The target is the transcriptional regulator MraZ from a SAR116 cluster bacterium.

Target sequence: MDLFLSTFENKIDRKGRLSVPAKYRAIFERNHTPLYLYKSLTSSCLEGCGIERISQIVDAIDQMDVLSEDTLTLQTMLSSAQEMKFDNEGRVMLSDDFIQYAELEEVALFSGIGRSFEIWNPAHWKPRDAKTRDNARNGKVPKLSFAGTHKQGNS

Starting minibinder sequence: MTKLQKLYARNQKYVKQYASFEQQLKDTGGGDNAAELEADIKAVKVEVIKSRRKWLYYMVKHGDR

Modelled complex:
Amino acid sequence: MDLFLSTFENKIDRKGRLSVPAKYRAIFERNHTPLYLYKSLTSSCLEGCGIERISQIVDAIDQMDVLSEDTLTLQTMLSSAQEMKFDNEGRVMLSDDFIQYAELEEVALFSGIGRSFEIWNPAHWKPRDAKTRDNARNGKVPKLSFAGTHKQGNS
Amino acid sequence: MTKLQKLYARNQKYVKQYASFEQQLKDTGGGDNAAELEADIKAVKVEVIKSRRKWLYYMVKHGDR
């Protein structure tokens, strides 16, 4: 299974081009999927993934109430999705809309979060990361369940 | 209309039908027509899902407005 991991920082040029880390580009090549970017629901950042993750989100919407606010929210998130094309140097062209939404300036930070990655203004990401680490040190680490628990009956 | 606009409009047609049946079900308060309305809701939900999948996958793949 290919996972998006690690953090990287790359510059955004004057035309809005941003180099995608080679380790991330390799995942899209191996899985024969374009990169899709969309606006995050929970933060002023962009999220990137392949078509498999998009399909998972669509499948989740199908399980939800047609008229619920959650359904509308997820549909709205997907409505911002754009297929990104890599140039010969492994860069993508960010739209002004994406740049404004994520408040991107001269540098973007990539943060791998497993099945997707995020693109942040580093000034927004770094305080959030520090706060999360501080919370963990104060005993707010979630319990992890591995293999054999995801099909147990509901109570 | 563009193909994306047509797909969205078709999905929205079924969403509106779903909302209408849901409202009628609430208005009956579980009366004699409830079973027919519940069947109608289930049937139109299938069309919502089908039309939404066509709309969303087209939008994600092509990206143009």

All structures and outcomes below come from computer prediction rather than measurement, and real binding may differ.

Trial 1 applies E22V + D64N to the starting design, which serves as the first parent. Binder Glu22 lies in helix 1 and binder Asp64 in the loop at the C-terminus, and neither has a lasting contact with the target. The calculation strongly favors the pair, and the variant becomes the parent. Val22 and Asn64 also stay clear of the target, so direct contacts do not explain the gain. Both substitutions remove a negative charge, which may suit a site containing the acidic target residues Asp59, Asp62 and Glu83. That is only an inference, and the two effects cannot be separated.

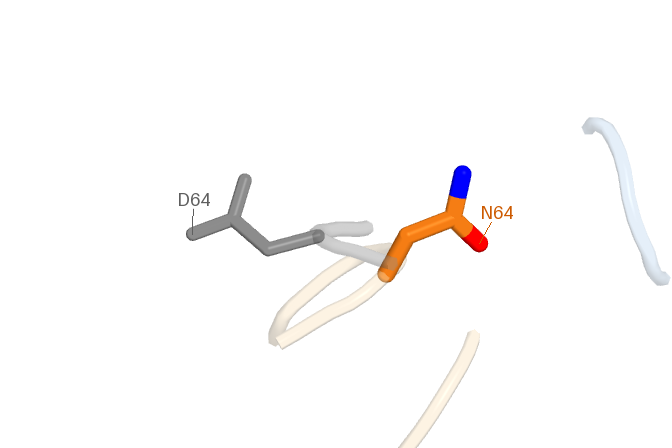
D64N with the old binder laid onto the new pose, the old side chain in gray and the new in orange; target residues, blue in these close-ups, are too distant to be drawn here. The close-ups each come from a single predicted structure, whose polar contacts are dashed; the description keeps to bonds found in a majority of the models.

Trial 2 tests N11F. Binder Asn11, in helix 1, does not engage the target in the parent. The substitution is expected to help and is carried forward. Phe11 grazes target Gln75, while binder Trp55 stops packing against that residue. A large aromatic ring can reach farther than a short amide and may cover part of the glutamine side chain. With so light a contact, however, better support for the binder's own helices is also a possible cause.

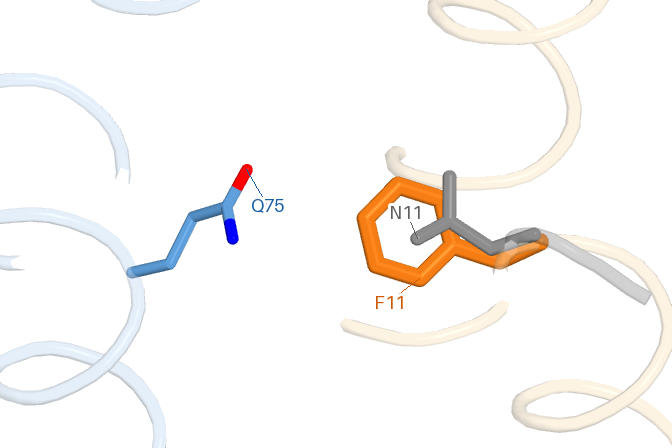
N11F, drawn with target Gln75.

Trial 3 introduces S51T in helix 2, where binder Ser51 makes no stable contact with the target. The calculation is indifferent, and the parent is retained. Thr51 likewise finds no partner. It keeps the hydroxyl and adds a methyl group, a small change that apparently goes unnoticed even though the neighboring binder residues Arg52 and Arg53 lie in the interface.

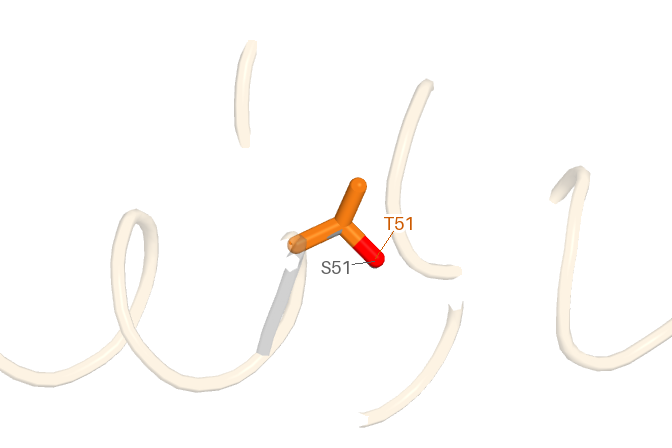
S51T, with no target residue near enough to draw.

Trial 4 combines K45L + Y57N, both in helix 2. Binder Lys45 donates a hydrogen bond to the backbone of target Met64 and packs against Val66 in the same target loop. Binder Tyr57 rests on target Ile51 and Val58 and forms a hydrogen bond with target Ser55. Together the substitutions are expected to hurt severely, and they are discarded. The variant cannot be placed on the target with confidence, so its contacts are unknown. Leucine has no side-chain donor to replace the lysine amine, and asparagine has neither the reach nor the broad nonpolar face of tyrosine. Either loss could be responsible, or both.

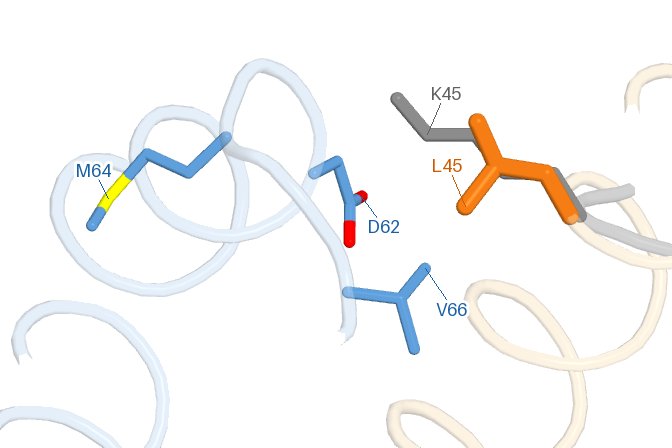
K45L with the variant laid onto the parent's pose, shown with target Asp62, Met64 and Val66.

Trial 5 examines R53Y. Binder Arg53, in helix 2, forms salt bridges with target Asp59 and Asp62 and lies against Val58. This substitution is heavily disfavored by the calculation, so the parent stands. No reliable pose emerges for the variant. Tyrosine could in principle cover a valine, but it carries no charge to pair with the aspartates, and its rigid ring cannot bend as the arginine chain does. Because the substitution is made alone, the loss can be assigned to position 53, probably through its salt bridges.

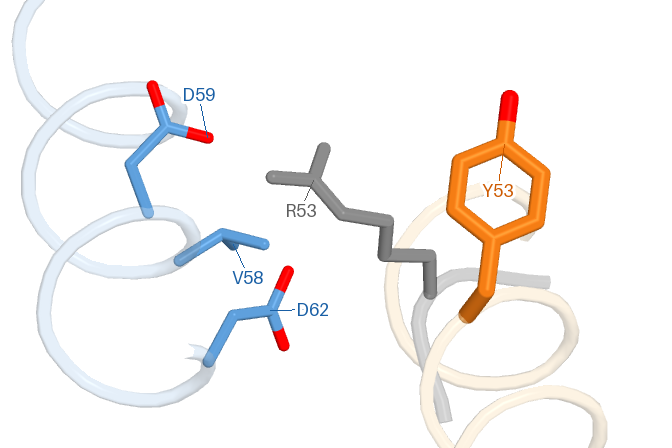
R53Y, drawn with target Val58, Asp59 and Asp62.

Trial 6 makes K6R + K16D in helix 1. Neither binder lysine is in steady contact with the target. The pair is expected neither to help nor to hurt and is not kept. Arg6 and Asp16 remain outside the interface. The first preserves a positive charge and the second reverses one, which suggests that making the binder more negative is not harmful in itself. Any charge effect in trial 1 would therefore be likely to depend on location.

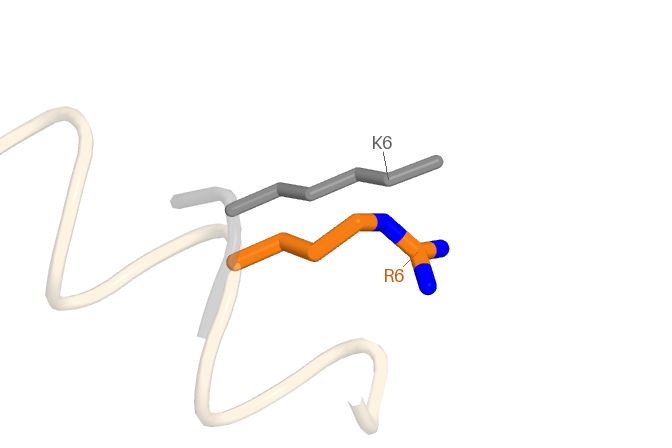
K6R, with no target residue in drawing range.

Trial 7 pairs Q24R + D32F. Binder Gln24 is in helix 1 and binder Asp32 is in the loop between the helices, both without a target partner. The calculation rates the variant about level with the parent, which is retained. Neither Arg24 nor Phe32 gains a contact. The pair makes the binder more positive and adds an aromatic ring, but these features seem to offer little when no target surface is there to meet them.

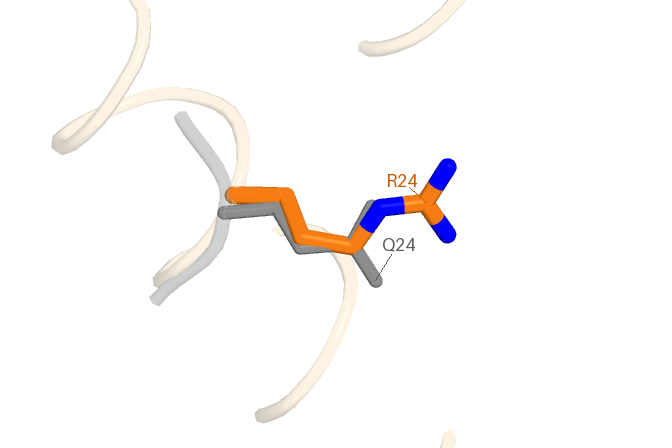
Q24R, with no target residue close enough to show.

Trial 8 tests K45Q + L56A in helix 2. In the parent, binder Lys45 bonds to the backbone of target Met64 and leans on Val66, while binder Leu56 packs against target Leu78. A large setback is predicted, and the variant is dropped. Gln45 only brushes Met64 and Val66, and Ala56 makes a faint contact with target Val58 in place of the packing on Leu78. Glutamine is shorter than lysine and uncharged, so it may hold the target loop less well, and alanine removes most of a hydrophobic side chain. Both strongly disfavored variants at position 45 also alter another interface residue, so the importance of Lys45 itself remains unproven.

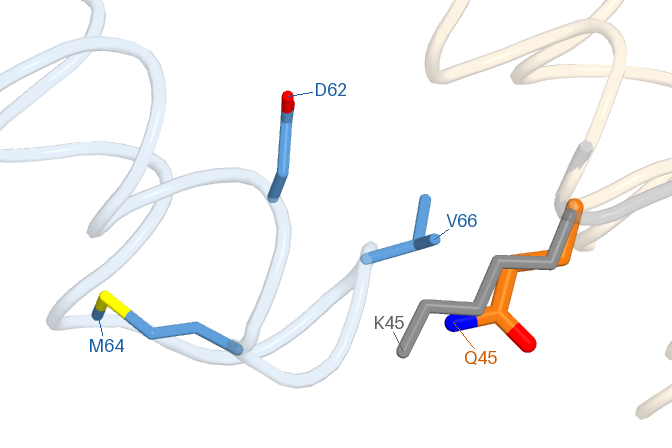
K45Q, drawn with target Asp62, Met64 and Val66.

Trial 9 introduces Y8K at a helix 1 position where binder Tyr8 has no persistent target contact. No appreciable effect is expected, and the parent stays. Lys8 does not reach the target either. Exchanging a ring for a flexible, charged chain is a substantial chemical change, so the result suggests that the modelled complex does not rely on this tyrosine.

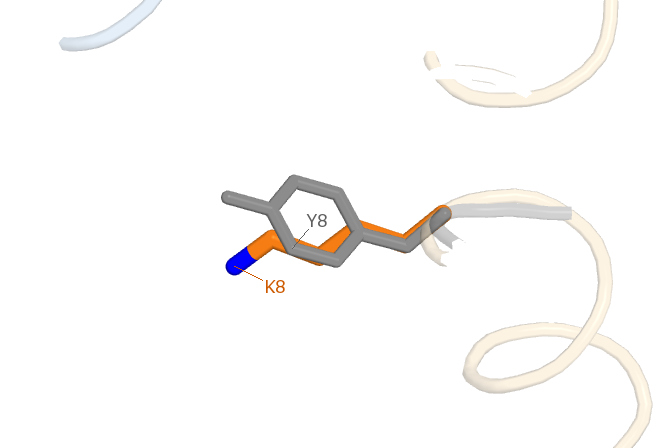
Y8K, with no target residue near enough to appear.

Trial 10 applies L4A + K42A. Binder Leu4, near the start of helix 1, and binder Lys42, in helix 2, both lie outside the interface. The pair is favored by the calculation and gives the new parent. Although neither alanine touches the target, contacts appear elsewhere: binder Phe11 now packs against target Gln75, and binder Trp55 and Leu56 pack against target Ser79. Alanine suits a helix well, and the smaller side chains may let the binder settle more closely against this target helix. The benefit appears indirect and cannot be credited to either substitution alone.

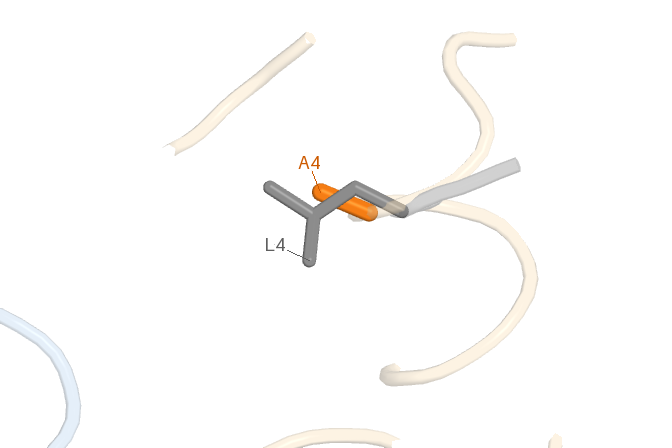
L4A, with no target residue within drawing distance.

Trial 11 examines A39K in helix 2, where binder Ala39 has no regular contact with the target. The calculation shows no preference, and the substitution is not adopted. Despite its greater length, Lys39 forms no target contact. Lysine is generally comfortable on an exposed helix, but here it seems to have no acidic partner on the target within reach.

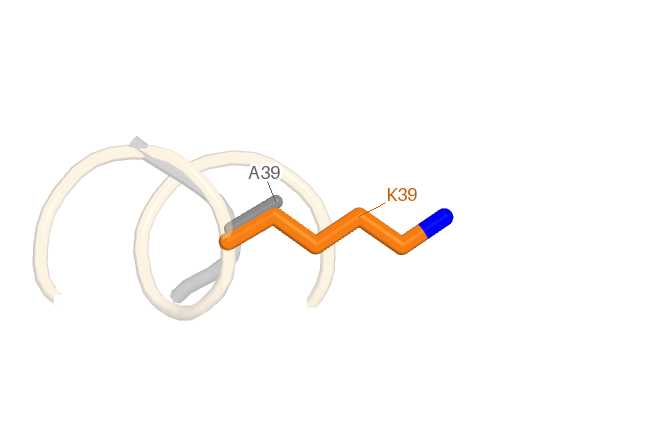
A39K, with no target residue close enough to draw.

Trial 12 makes E38R at the adjacent helix 2 position. Binder Glu38 does not interact steadily with the target. The outcome is essentially unchanged, leaving the parent in place. Arg38 is also without a target contact. This full reversal from negative to positive charge brings no predicted gain, further evidence that overall charge is a poor guide compared with the placement of individual charges.

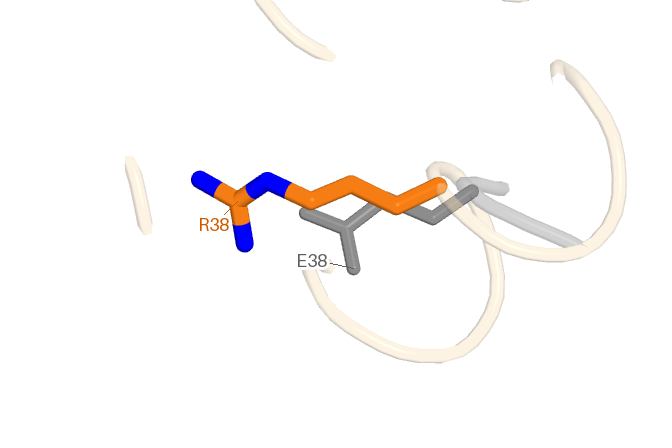
E38R, with no target residue near enough to show.

Trial 13 combines A39K + K50P, replacing binder Ala39 and Lys50, two helix 2 residues that make no lasting target contact. The pair is neither favored nor disfavored and is set aside. Lys39 and Pro50 both remain free of the target. Proline lacks the backbone hydrogen needed for regular helical bonding, so a penalty would be reasonable this close to binder Arg52 and Arg53. The contacts do not explain its absence, and the prediction may understate the cost to folding.

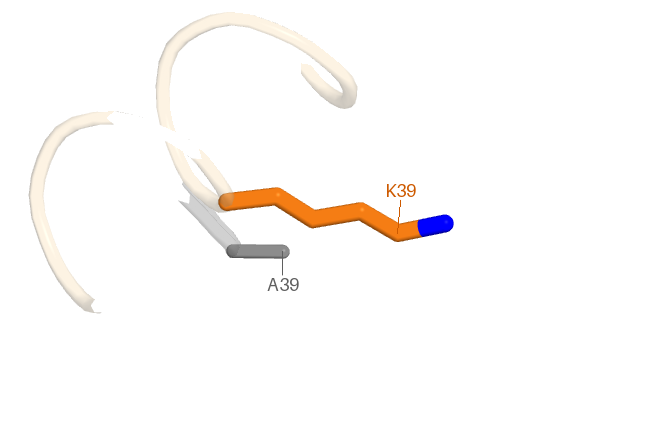
A39K from the A39K + K50P variant, with no target residue in drawing range.

Trial 14 tests R52E + R53H in helix 2. Binder Arg52 forms a salt bridge with target Asp62, donates hydrogen bonds to Gln75 and the backbone of Ile61, and packs against both of those residues. Binder Arg53 pairs with target Asp59 and Asp62 and rests on Val58. The calculation strongly disfavors the variant, which is not kept. Its position on the target is too uncertain for new contacts to be assigned. Glutamate would put a negative charge near Asp62, and histidine is shorter than arginine and mostly neutral. Loss of the charge pairing is the likely cause, consistent with trial 5, though the share of each substitution is unknown.

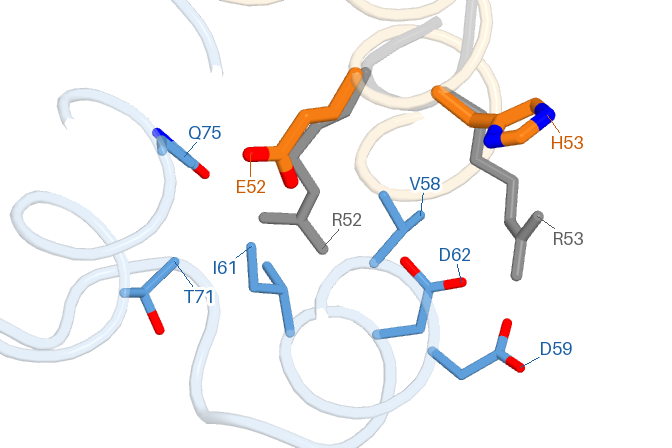
R52E + R53H with the variant laid onto the parent's pose, shown with target Val58, Asp59, Ile61, Asp62, Thr71 and Gln75.

Trial 15 introduces K54A. Binder Lys54 follows the two arginines in helix 2 but has no steady target partner. Its replacement is expected to make little difference, and the parent is unchanged. Ala54 makes no contact either. Successive residues in a helix point in different directions, which probably explains why this positive charge is dispensable while the arginine beside it is sensitive to substitution.

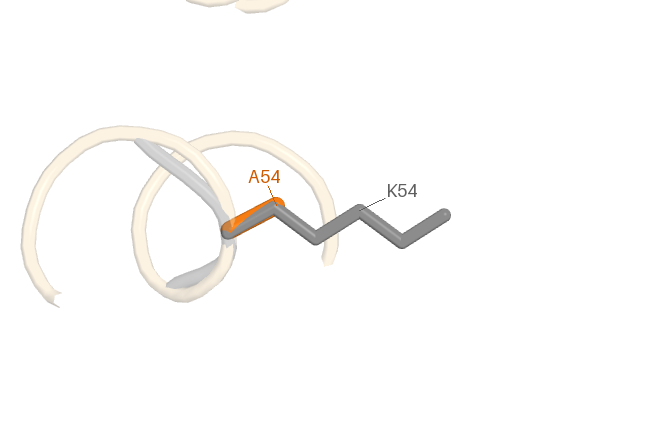
K54A, with no target residue close enough to appear.

Trial 16 applies V46P in helix 2, where binder Val46 does not engage the target. The variant comes out about even with the parent and is not carried forward. Pro46 has no target contact, but the packing of helix 1 shifts: binder Val22 gains a contact with target Leu67, while binder Val15 loses its contact with target Val66. These changes may offset each other. As in trial 13, tolerance of a mid-helix proline in a prediction is weak evidence that the real helix would be unaffected.

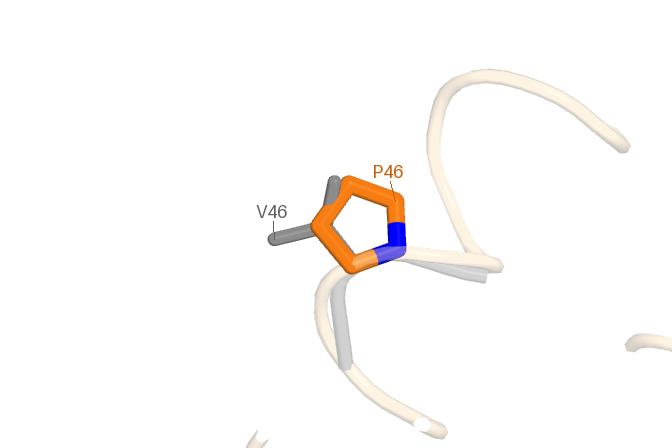
V46P, with no target residue near enough to draw.

Trial 17 examines R52Y. In the parent, binder Arg52 reaches from helix 2 to pair with target Asp62, and it both packs against and forms hydrogen bonds with Ile61 and Gln75. The substitution is expected to hurt greatly and is discarded. The calculation finds no dependable binding pose. Tyrosine offers bulk and a hydroxyl, but it lacks the positive charge and the multiple hydrogen-bond donors of arginine. This trial isolates position 52 and, together with trial 14, suggests that its network of polar interactions is difficult to replace.

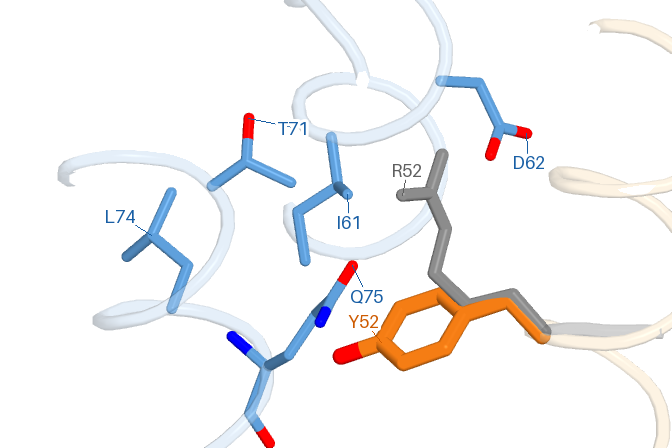
R52Y with the variant laid onto the parent's pose, shown with target Ile61, Asp62, Thr71, Leu74 and Gln75.

The best design is the parent established in trial 10, carrying L4A + N11F + E22V + K42A + D64N. The calculation strongly favors it over the starting design and models its interface with confidence.

Final minibinder sequence: MTKAQKLYARFQKYVKQYASFVQQLKDTGGGDNAAELEADIAAVKVEVIKSRRKWLYYMVKHGNR

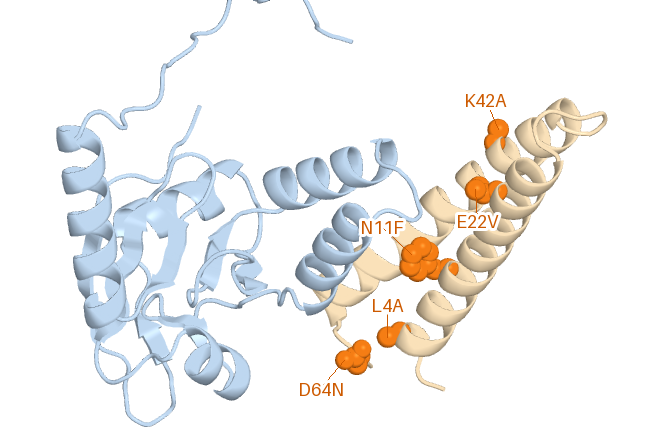
The whole final complex, with the target in pale blue, the binder in pale orange and the side chains that differ from the start as orange spheres.

Against MraZ, the predictions favor long, positively charged side chains at binder positions 52 and 53. Arg52 links target Ile61, Asp62 and Gln75, while Arg53 pairs with target Asp59 and Asp62. These are the best supported requirements, since replacing either arginine alone with tyrosine is strongly disfavored.

Around this charged center, the favored design presents mostly nonpolar and aromatic surfaces. Binder Leu56 covers target Leu78 and Ser79, and binder Tyr57 covers target Ile51 and Val58 while bonding to Ser55. Binder Lys45 joins Val15, Tyr18, Ala19 and Val48 around the target loop that carries Val66 and Leu67. The results support keeping a long amine-bearing chain at 45, a bulky hydrophobe at 56 and a hydroxyl-bearing ring at 57, although these were tested only in pairs. Phenylalanine at 11, beside target Gln75, is favored over asparagine. Other modelled contacts were not tested by substitution: binder Ile49 meets target Asp62, binder Trp55 and Met59 meet target Ser79, binder Val60 packs on target Tyr36 and Ala81 and forms a backbone hydrogen bond with Glu83, and binder Lys61 makes a salt bridge with target Glu83.

The predictions argue against neutralizing or reversing the arginine charges and against shrinking the side chains that flank them at the interface. Outside the interface, most substitutions are neutral, including added positive charges, and helical prolines bring no benefit to justify their risk. The favored exceptions, E22V + D64N and L4A + K42A, appear to act indirectly and are best treated as pairs.